# Minibinder substitutions against a Petrotogaceae methyltransferase

The binder covered a mainly helical surface of methylated-DNA--protein-cysteine methyltransferase from Petrotogaceae, where lysines lay beside aromatic and aliphatic side chains. All structures and outcomes here came from computational prediction, and none was measured.

Target sequence: MKTILSTDPGDIVIHIEGEKIVKIEFAKIKTSQIYDDKSKKFYDIIYSFLFGKLERVPITCFDMPGKTHFAKKVYNYLYMTEKGTVISYKELAQKVGNEKAYRVVGNLMKNNPLPIIIPCHRVIKSNGELGNFTPGIEWKEYLLNLEKYSIRR

Starting binder, 69 residues: QKIKKAIEILKEAAEFADEDLRKQLEMAIEIFEEGDDNSRELGEFMLKQIKKDYKADRDLIEKAEEALR

Structure prediction before any mutation:
Amino acid sequence: MKTILSTDPGDIVIHIEGEKIVKIEFAKIKTSQIYDDKSKKFYDIIYSFLFGKLERVPITCFDMPGKTHFAKKVYNYLYMTEKGTVISYKELAQKVGNEKAYRVVGNLMKNNPLPIIIPCHRVIKSNGELGNFTPGIEWKEYLLNLEKYSIRR
Amino acid sequence: QKIKKAIEILKEAAEFADEDLRKQLEMAIEIFEEGDDNSRELGEFMLKQIKKDYKADRDLIEKAEEALR
């Protein structure tokens, strides 16, 4: 089951299994919004997170990703950060117990199955540059702008 | 020790919490149970954020934070 939230850069595709969001994808093709009666609550939650007052997607809506202990710590830390804040790859690695693992943190951001919910767009380079973002840098810029973070060039 | 006491207080708080708060406290407990300094720091950060989100349930969370000091 899926629902689609259309935005300026494209579509956010929300995949739902049972009562959980299991995957979020970004698509550049803009389509009509599709509401399924069973998926409407998840559409509304993501919409309220992106555009409304919801600070955090409720943990009841998903299972925390991460197949390793380190990965779960990384995703837990990110989930608890606030809108409008950023953290560097090195700082995030340090906060979860292994400063040397900043490259592993980068791979975890690349492979994050639940972007937006686990806000990998808040992870930037130490020098303030945005770094990579798998869906495209324009999505990272868009998400940070929605959170009112001032992107520096 | 201090971490063990804090975990006991958090487990009590989780027993009386609604589902969303309970799951967040359980995630923090799991992190604290790892026992190393970085896991403690992460757990404390999680409690700080949970406390902001659930103002009505702050008393037991604050008790757990005090036990860690």
């Amino acid at each position: 089951m899926k629902t689609i939230l259309s935005t300026d850069p494209g579509d956010i595709v929300i995949h739902i299994e049972g009562e959980k969001i299991v995957k979020i994808e970004f698509a550049k093709i803009k389509t009509s919004q599709i509401y399924d009666d069973k998926s409407k609550k998840f559409y509304d939650i993501i919409y309220s997170f992106l555009f409304g007052k919801l600070e955090r997607v409720p943990i009841t809506c998903f299972d925390m990703p991460g197949k390793t202990h380190f990965a779960k710590k990384v995703y837990n830390y990110l989930y608890m950060t606030e809108k409008g804040t950023v953290i560097s790859y090195k700082e995030l690695a340090q906060k979860v117990g292994n400063e040397k693992a900043y490259r592993v943190v980068g791979n975890l951001m690349k492979n994050n199955p639940l972007p937006i919910i686990i806000p990998c767009h808040r992870v930037i380079k130490s020098n303030g540059e945005l770094g990579n973002f798998t869906p495209g840098i324009e999505w990272k810029e868009y998400l940070l702008n929605l959170e009112k973070y001032s992107i520096r060039r | 020790q201090k971490i063990k006491k804090a975990i006991e207080i958090l487990k009590e708080a989780a027993e009386f919490a609604d589902e969303d708060l309970r799951k967040q406290l359980e995630m923090a407990i799991e992190i604290f149970e790892e026992g190393d300094d970085n896991s403690r720091e992460l757990g404390e950060f999680m409690l700080k954020q949970i406390k902001k989100d659930y103002k009505a349930d702050r008393d037991l969370i604050e008790k757990a934070e005090e036990a860690l000091r």

The target's His69, Lys72 and Lys73 formed one end of the site, near Val96. Its Tyr77, Met80 and Ile59 offered nonpolar surface, flanked by Arg56 and Glu82. The binder met this face with its second and third helices and served as the first running best.

## 1. L42K+F45H

L42K+F45H was computed to be strongly unfavorable. In the binder's third helix, Leu42 had rested against the target's Lys73 and Tyr77, and Phe45 against its Tyr77, Met80 and Thr81. The variant could not be placed reliably. Making both side chains polar, with a positive charge near the target's Lys73, probably spoiled this greasy contact.

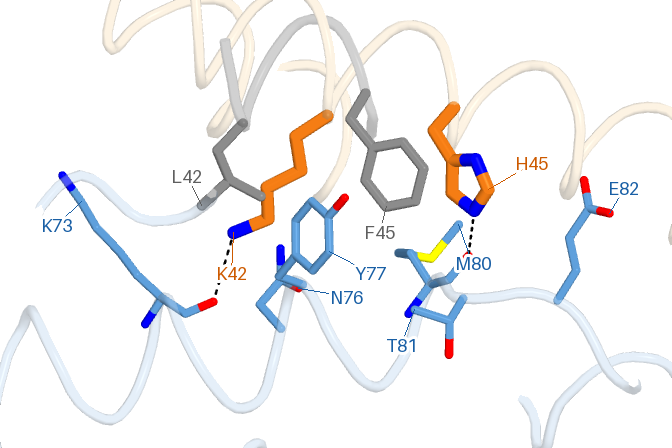
L42K+F45H near the target's Lys73, Tyr77 and Met80, with old side chains gray, new ones orange and target residues blue. Here and below, any dashes link polar atoms that lie close in one sampled model; the text goes by what most predictions agree on, which may be fewer bonds.

## 2. Q24V+E34K

Q24V+E34K, in the second helix, was computed to be about neutral and was not kept. Val24 touched the target's Ile59, as glutamine had. Lys34 stayed against the target's His69 but gave up glutamate's hydrogen bond to it and the salt bridge to Lys73. The binder's Asp36 and Asp37 backbone formed hydrogen bonds to those same residues, perhaps compensating.

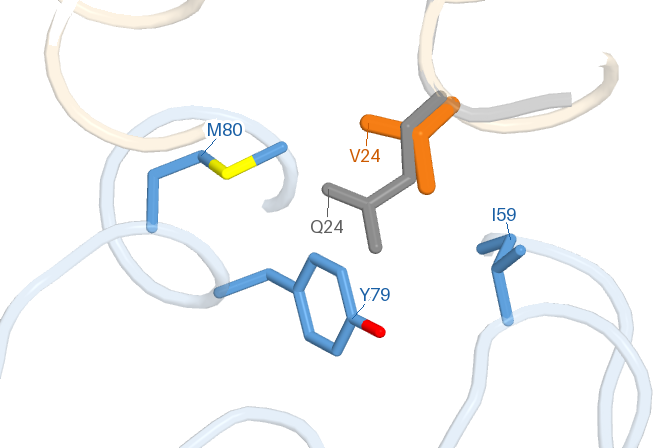
Q24V beside the target's Ile59, Tyr79 and Met80.

## 3. Q24N+L42I

Computed to be strongly favorable, Q24N+L42I became the running best. Asn24 remained against the target's Ile59, while Ile42 kept leucine's contact with Lys73 and traded Tyr77 for Val96. The binder's Asn38 also reached the target's Val96 and hydrogen-bonded to its Lys95 backbone, and the binder's Ile31 met Lys73. A snugger fit around this part of the target may explain the gain, although neither substitution was tested alone.

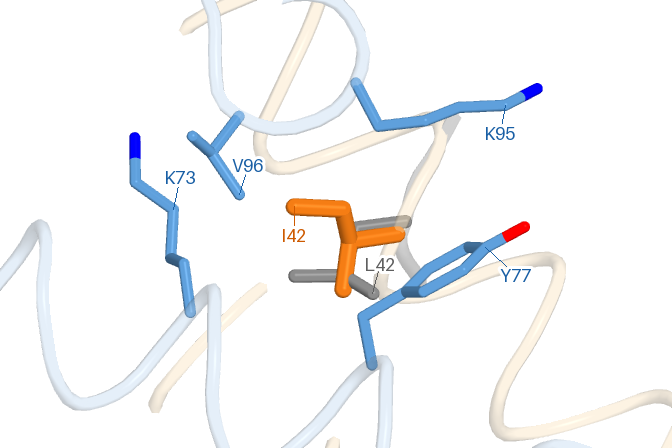
L42I among the target's Lys73, Tyr77, Lys95 and Val96.

## 4. M27D+E41D

The effect of M27D+E41D was computed to be highly unfavorable, and no dependable complex emerged. The binder's Met27 had lain against the target's Ile59, Met64 and Tyr79, whereas its Glu41 had no lasting partner. The likelier cause was Asp27, since a short, charged side chain is costly to bury among nonpolar groups.

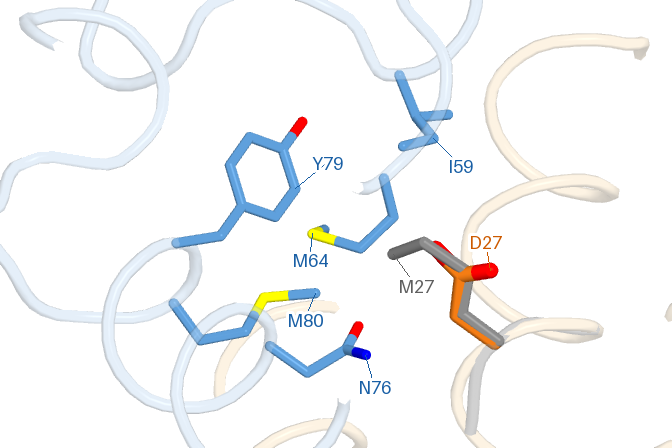
M27D, overlaid on the earlier pose, near the target's Ile59, Met64 and Tyr79.

## 5. I42W+Q49A

I42W+Q49A was computed to be unfavorable. Trp42 retained the target's Lys73 and Val96, added Tyr77 and hydrogen-bonded to Asn76. Ala49, however, lost glutamine's hydrogen bonds to the target's Met80 backbone and Glu82, and the binder shifted. Either tryptophan's bulk or the missing glutamine could have outweighed the added contacts.

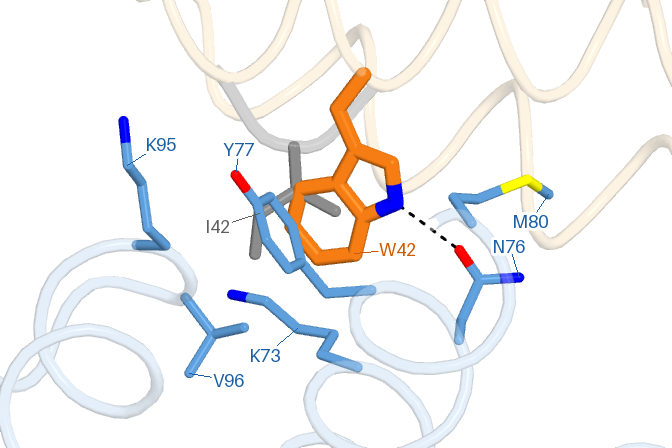
I42W with the target's Lys73, Asn76, Tyr77 and Val96.

## 6. E19Q+F45T

E19Q+F45T was computed to make little difference, so the running best stood. Gln19 left the target's Thr60, and Thr45 kept only Met80 of phenylalanine's partners. The binder moved, and its Asp20 and Lys23 formed salt bridges with the target's Lys20 and Asp63, respectively. An aromatic ring at binder position 45 therefore seemed dispensable, at least with this rearrangement.

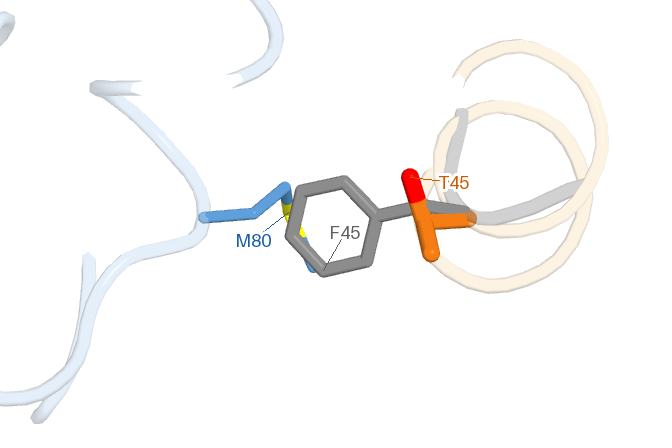
F45T beside the target's Met80, with the old binder superimposed on the new pose.

## 7. N38E+S39W

For N38E+S39W, the result was computed to be strongly unfavorable. Early in the third helix, Asn38 had hydrogen-bonded to the target's Lys95 backbone and Ser39 to its Lys73. The variant had no trustworthy placement. Glutamate cannot donate a hydrogen bond to a backbone carbonyl, and tryptophan may have been too large for serine's space.

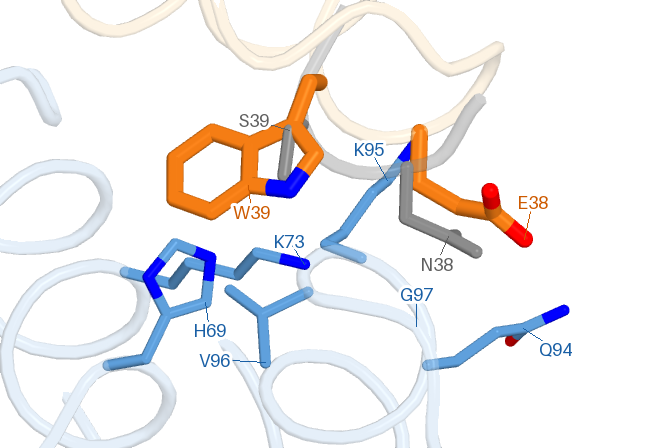
N38E+S39W near the target's His69, Lys73, Lys95 and Val96.

## 8. Q49R+D53N

Q49R+D53N was computed to be unfavorable by a wide margin. Arg49 preserved the hydrogen bond to the target's Met80 backbone and made a salt bridge with its Glu82. Asn53 lost aspartate's salt bridge to the target's Arg56. That loss, together with a more positive binder, may have mattered, but the contacts did not explain so large a drop.

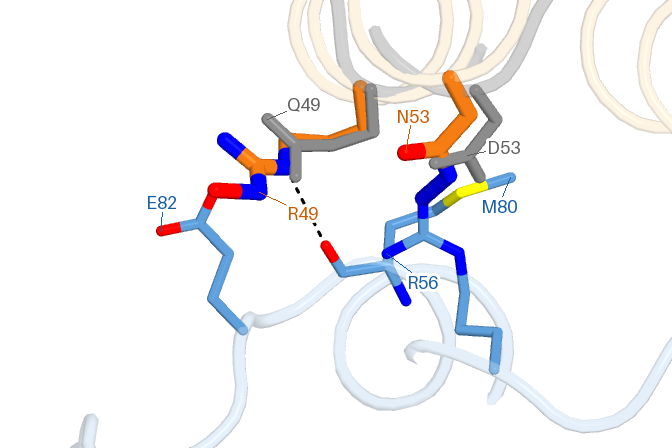
Q49R+D53N with the target's Arg56, Met80 and Glu82.

## 9. F45S+M46F

F45S+M46F was computed to be highly unfavorable and left the binder's position uncertain. Its Phe45 and Met46 had together covered the target's Asn76, Tyr77, Met80 and Thr81. Since the small threonine had been tolerated at position 45, a rigid ring replacing flexible Met46 was a plausible cause, though serine also offered less nonpolar surface than threonine.

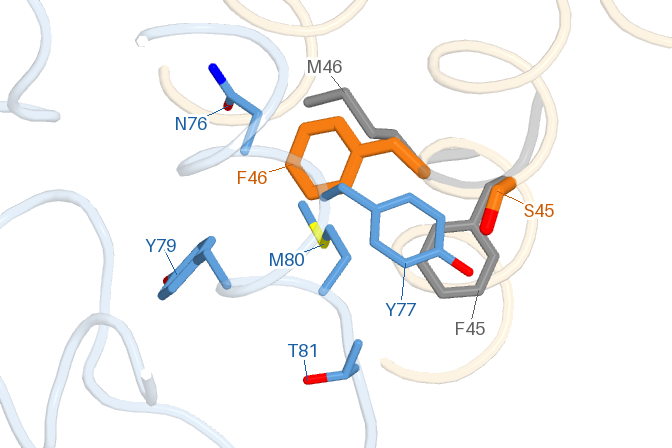
F45S+M46F, overlaid on the earlier pose, near the target's Asn76, Tyr77 and Met80.

## 10. N24Q+N38D

The pair N24Q+N38D was computed to be unfavorable. Restored Gln24 touched the target's Met80 as well as Ile59. Asp38 kept only the target's Gly97, losing Val96 and the hydrogen bond to the Lys95 backbone. Like glutamate, aspartate lacks a side-chain donor, which suggested that this loop edge suited a neutral polar residue, although the reversion may also have contributed.

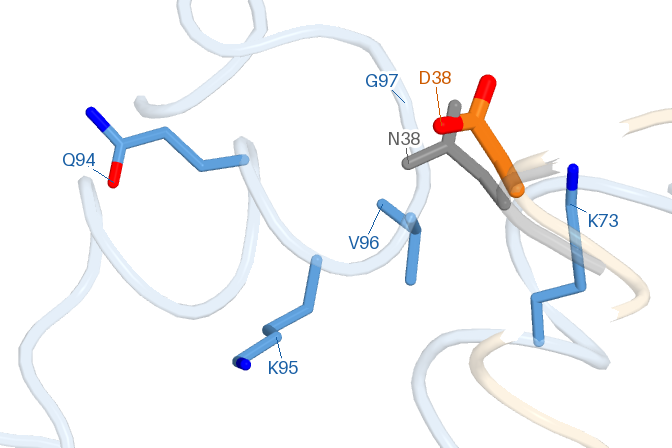
N38D beside the target's Lys73, Lys95, Val96 and Gly97.

## 11. S39P+F45E

With S39P+F45E, the change was computed to be strongly unfavorable, and no credible binding arrangement was found. Proline removed the binder hydroxyl that had bonded to the target's Lys73 and may have strained the third helix. Glutamate put a charge where phenylalanine had covered the target's Tyr77 and Met80. Either could have been disruptive.

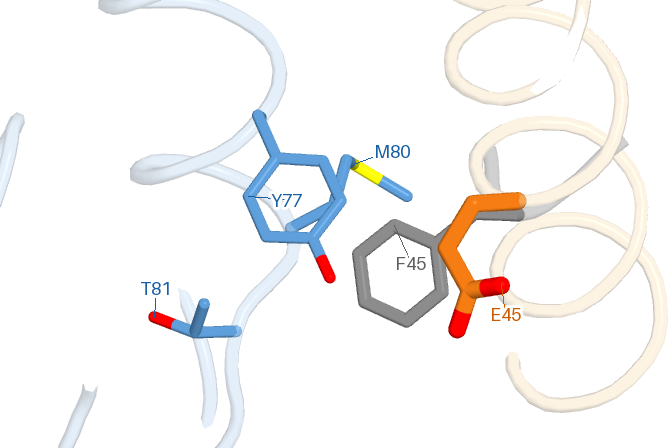
F45E facing the target's Tyr77, Met80 and Thr81.

## 12. E30R+K52R

E30R+K52R was computed to be unfavorable. The binder's Glu30 had only grazed the target's Lys72, and Arg30 found no stable partner. Arg52 maintained lysine's salt bridge with the target's Glu82. With so little change in contacts, reversing the charge near the target's Lys72 was a tentative explanation.

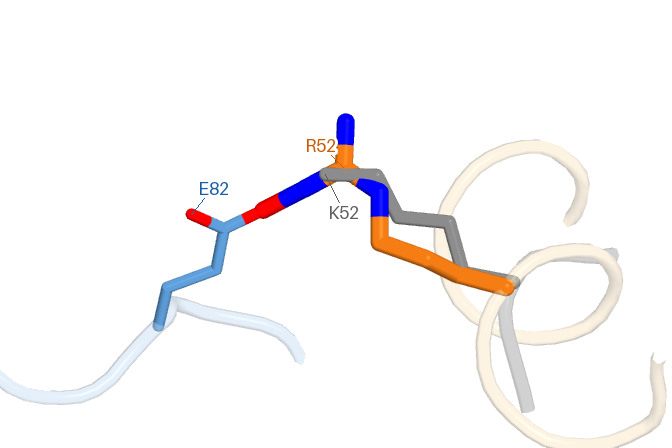
K52R next to the target's Glu82.

## 13. E34I+D36E

The outcome of E34I+D36E was computed to be unfavorable. Ile34 still touched the target's His69 but could not keep glutamate's hydrogen bond to it or the salt bridge to Lys73. Glu36, in the binder's loop, took over hydrogen bonding to His69, while the binder's Ser39 lost its bond to Lys73. The longer loop residue apparently compensated only in part.

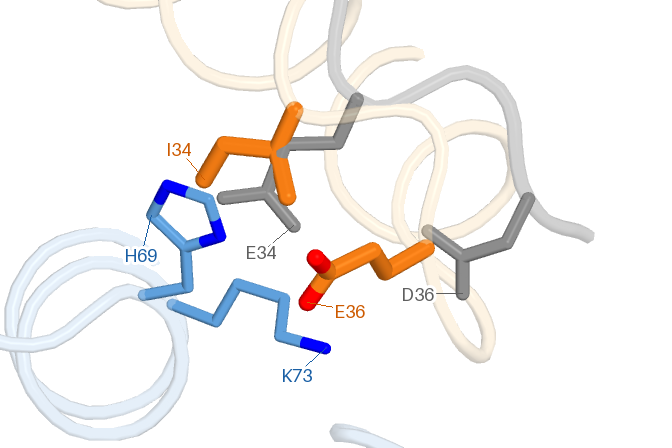
E34I+D36E beside the target's His69 and Lys73.

## 14. N38S+F45M

N38S+F45M was computed to be favorable and was carried forward as the running best. Ser38 exchanged asparagine's bond to the target's Lys95 backbone for hydrogen bonds to Lys73 and the Val96 backbone, a dual role suited to a hydroxyl. Met45 kept nonpolar contact with the target's Tyr77 and Met80.

The binder shifted, pairing its Asp20 with the target's Lys20 and its Lys23 with Asp63. Its Glu30 now hydrogen-bonded to the target's His69 and formed a salt bridge with Lys72. The two substitutions' contributions could not be separated.

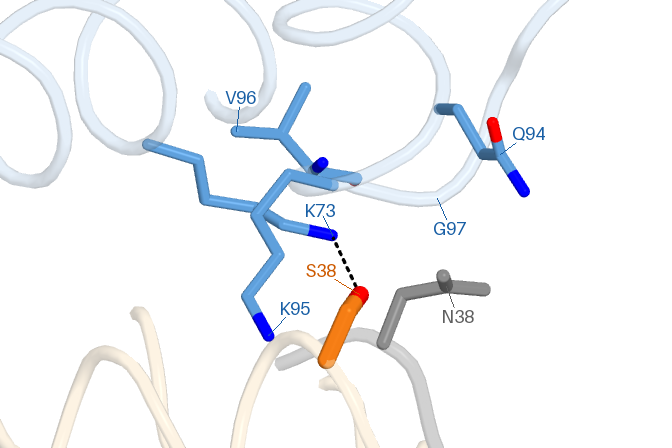
N38S among the target's Lys73, Lys95, Val96 and Gly97.

## 15. I31Q+M46I

I31Q+M46I was computed to be strongly unfavorable. The binder's Ile31 had leaned on the target's Lys73, which Gln31 merely brushed, and Ile46 met the target's Met80 where methionine had met Asn76. The binder moved and lost its salt bridges to the target's Lys20 and Asp63. A polar residue at 31 or a branched one at 46 may have unsettled the fit of the two helices.

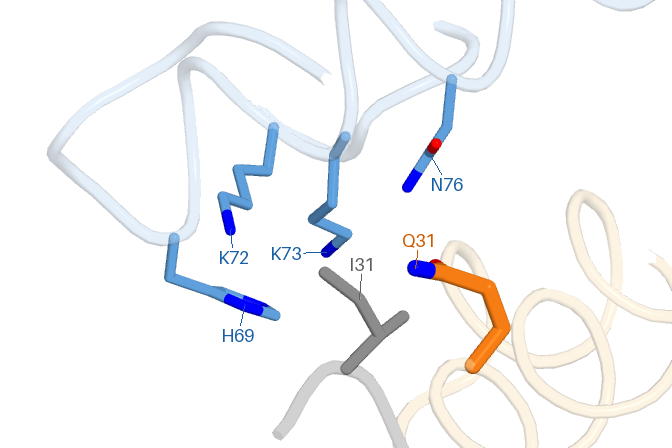
I31Q near the target's His69, Lys72, Lys73 and Asn76.

## 16. E30D+E34Q

A large effect, computed to be unfavorable, followed E30D+E34Q. Asp30 kept the charge but seemed too short, losing the hydrogen bond to the target's His69 and the salt bridge to Lys72. Gln34 kept the length but lost the salt bridge to the target's Lys73. The more distant bridges to the target's Lys20 and Asp63 also disappeared.

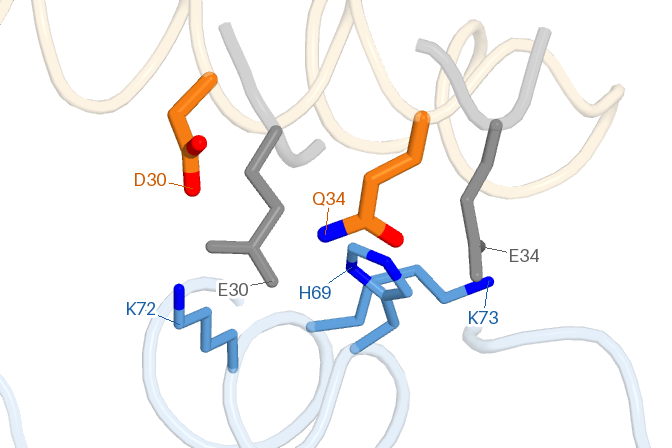
E30D+E34Q facing the target's His69, Lys72 and Lys73.

## 17. E19A+E34Q

E19A+E34Q was computed to be highly unfavorable. Binder position 19 made no steady contact before or after, which pointed toward Gln34. It hydrogen-bonded to the target's His69 and Lys73, but these bonds apparently could not replace the salt bridge. Because E34K had been tolerated in trial 2, any need for this charge probably depended on the surrounding design and pose.

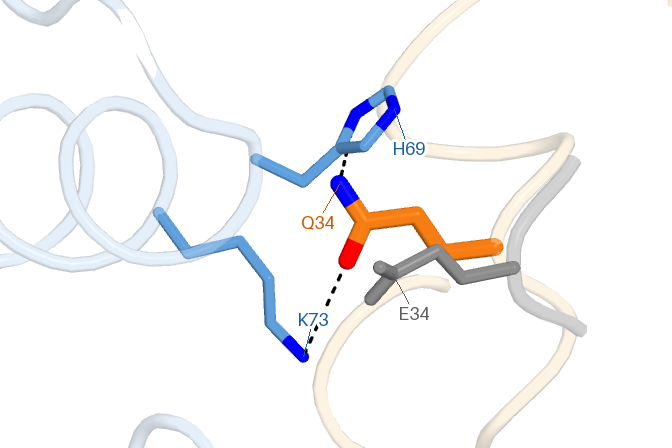
E34Q with the target's His69 and Lys73.

## 18. E34Q+M46V

E34Q+M46V was computed to be strongly unfavorable, with no reliable model of the complex. It removed the binder's charge opposite the target's Lys73 and shortened the side chain that had reached the target's Asn76. Both changes resembled earlier unfavorable ones, and their shares remained unknown.

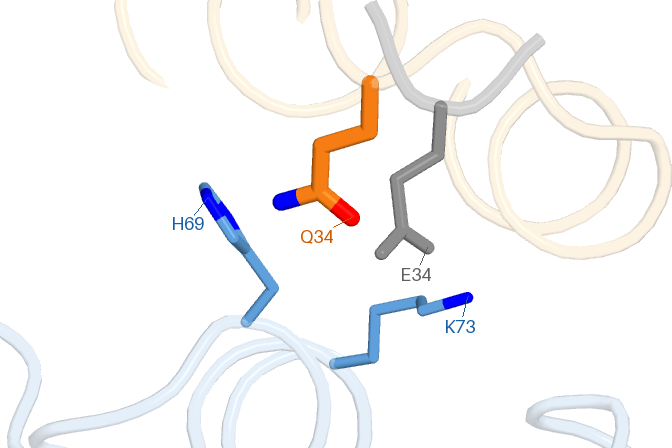
E34Q shown against the target's His69 and Lys73.

## The resulting design

The overall best came from trial 14 and carried Q24N+N38S+L42I+F45M. Together these were computed to be strongly favorable relative to the start, and the interface was predicted with confidence.

Final binder: QKIKKAIEILKEAAEFADEDLRKNLEMAIEIFEEGDDSSREIGEMMLKQIKKDYKADRDLIEKAEEALR

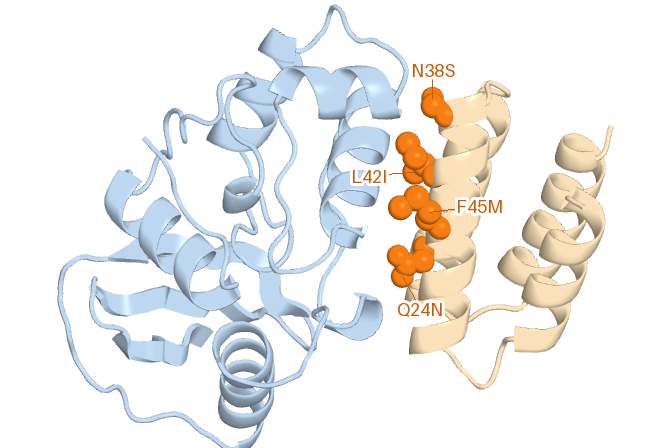
The whole final complex, with the target pale blue, the binder pale orange and side chains differing from the start as orange spheres.

## What the predictions favored on this surface

The modelled interface centered on the target's Lys73. The binder's Glu34 and Asp36 paired with its charge, Ser38 and Ser39 hydrogen-bonded to it, and Ile31 and Ile42 lay against it. The predictions favored glutamates at binder positions 30 and 34, long enough to reach the target's Lys72 and Lys73, and small, neutral polar residues at 38 and 39.

Nearby, they favored nonpolar side chains: Ile42 against the target's Tyr77 and Val96, Met45 against Tyr77 and Met80, Met27 against Met64, and flexible Met46 against Asn76. Position 45 did not need a ring. The binder's Gln49 and Asp53 were worth retaining near the target's Met80 and Ile59, while Asn24 came with a gain but had no final contact.

Changes to avoid, inferred throughout from paired substitutions, included charges at binder positions 27, 42 and 45, acids at 38, tryptophan or proline at 39, branched or aromatic residues at 46, and shortening Glu30 or neutralizing Glu34 in the final pose.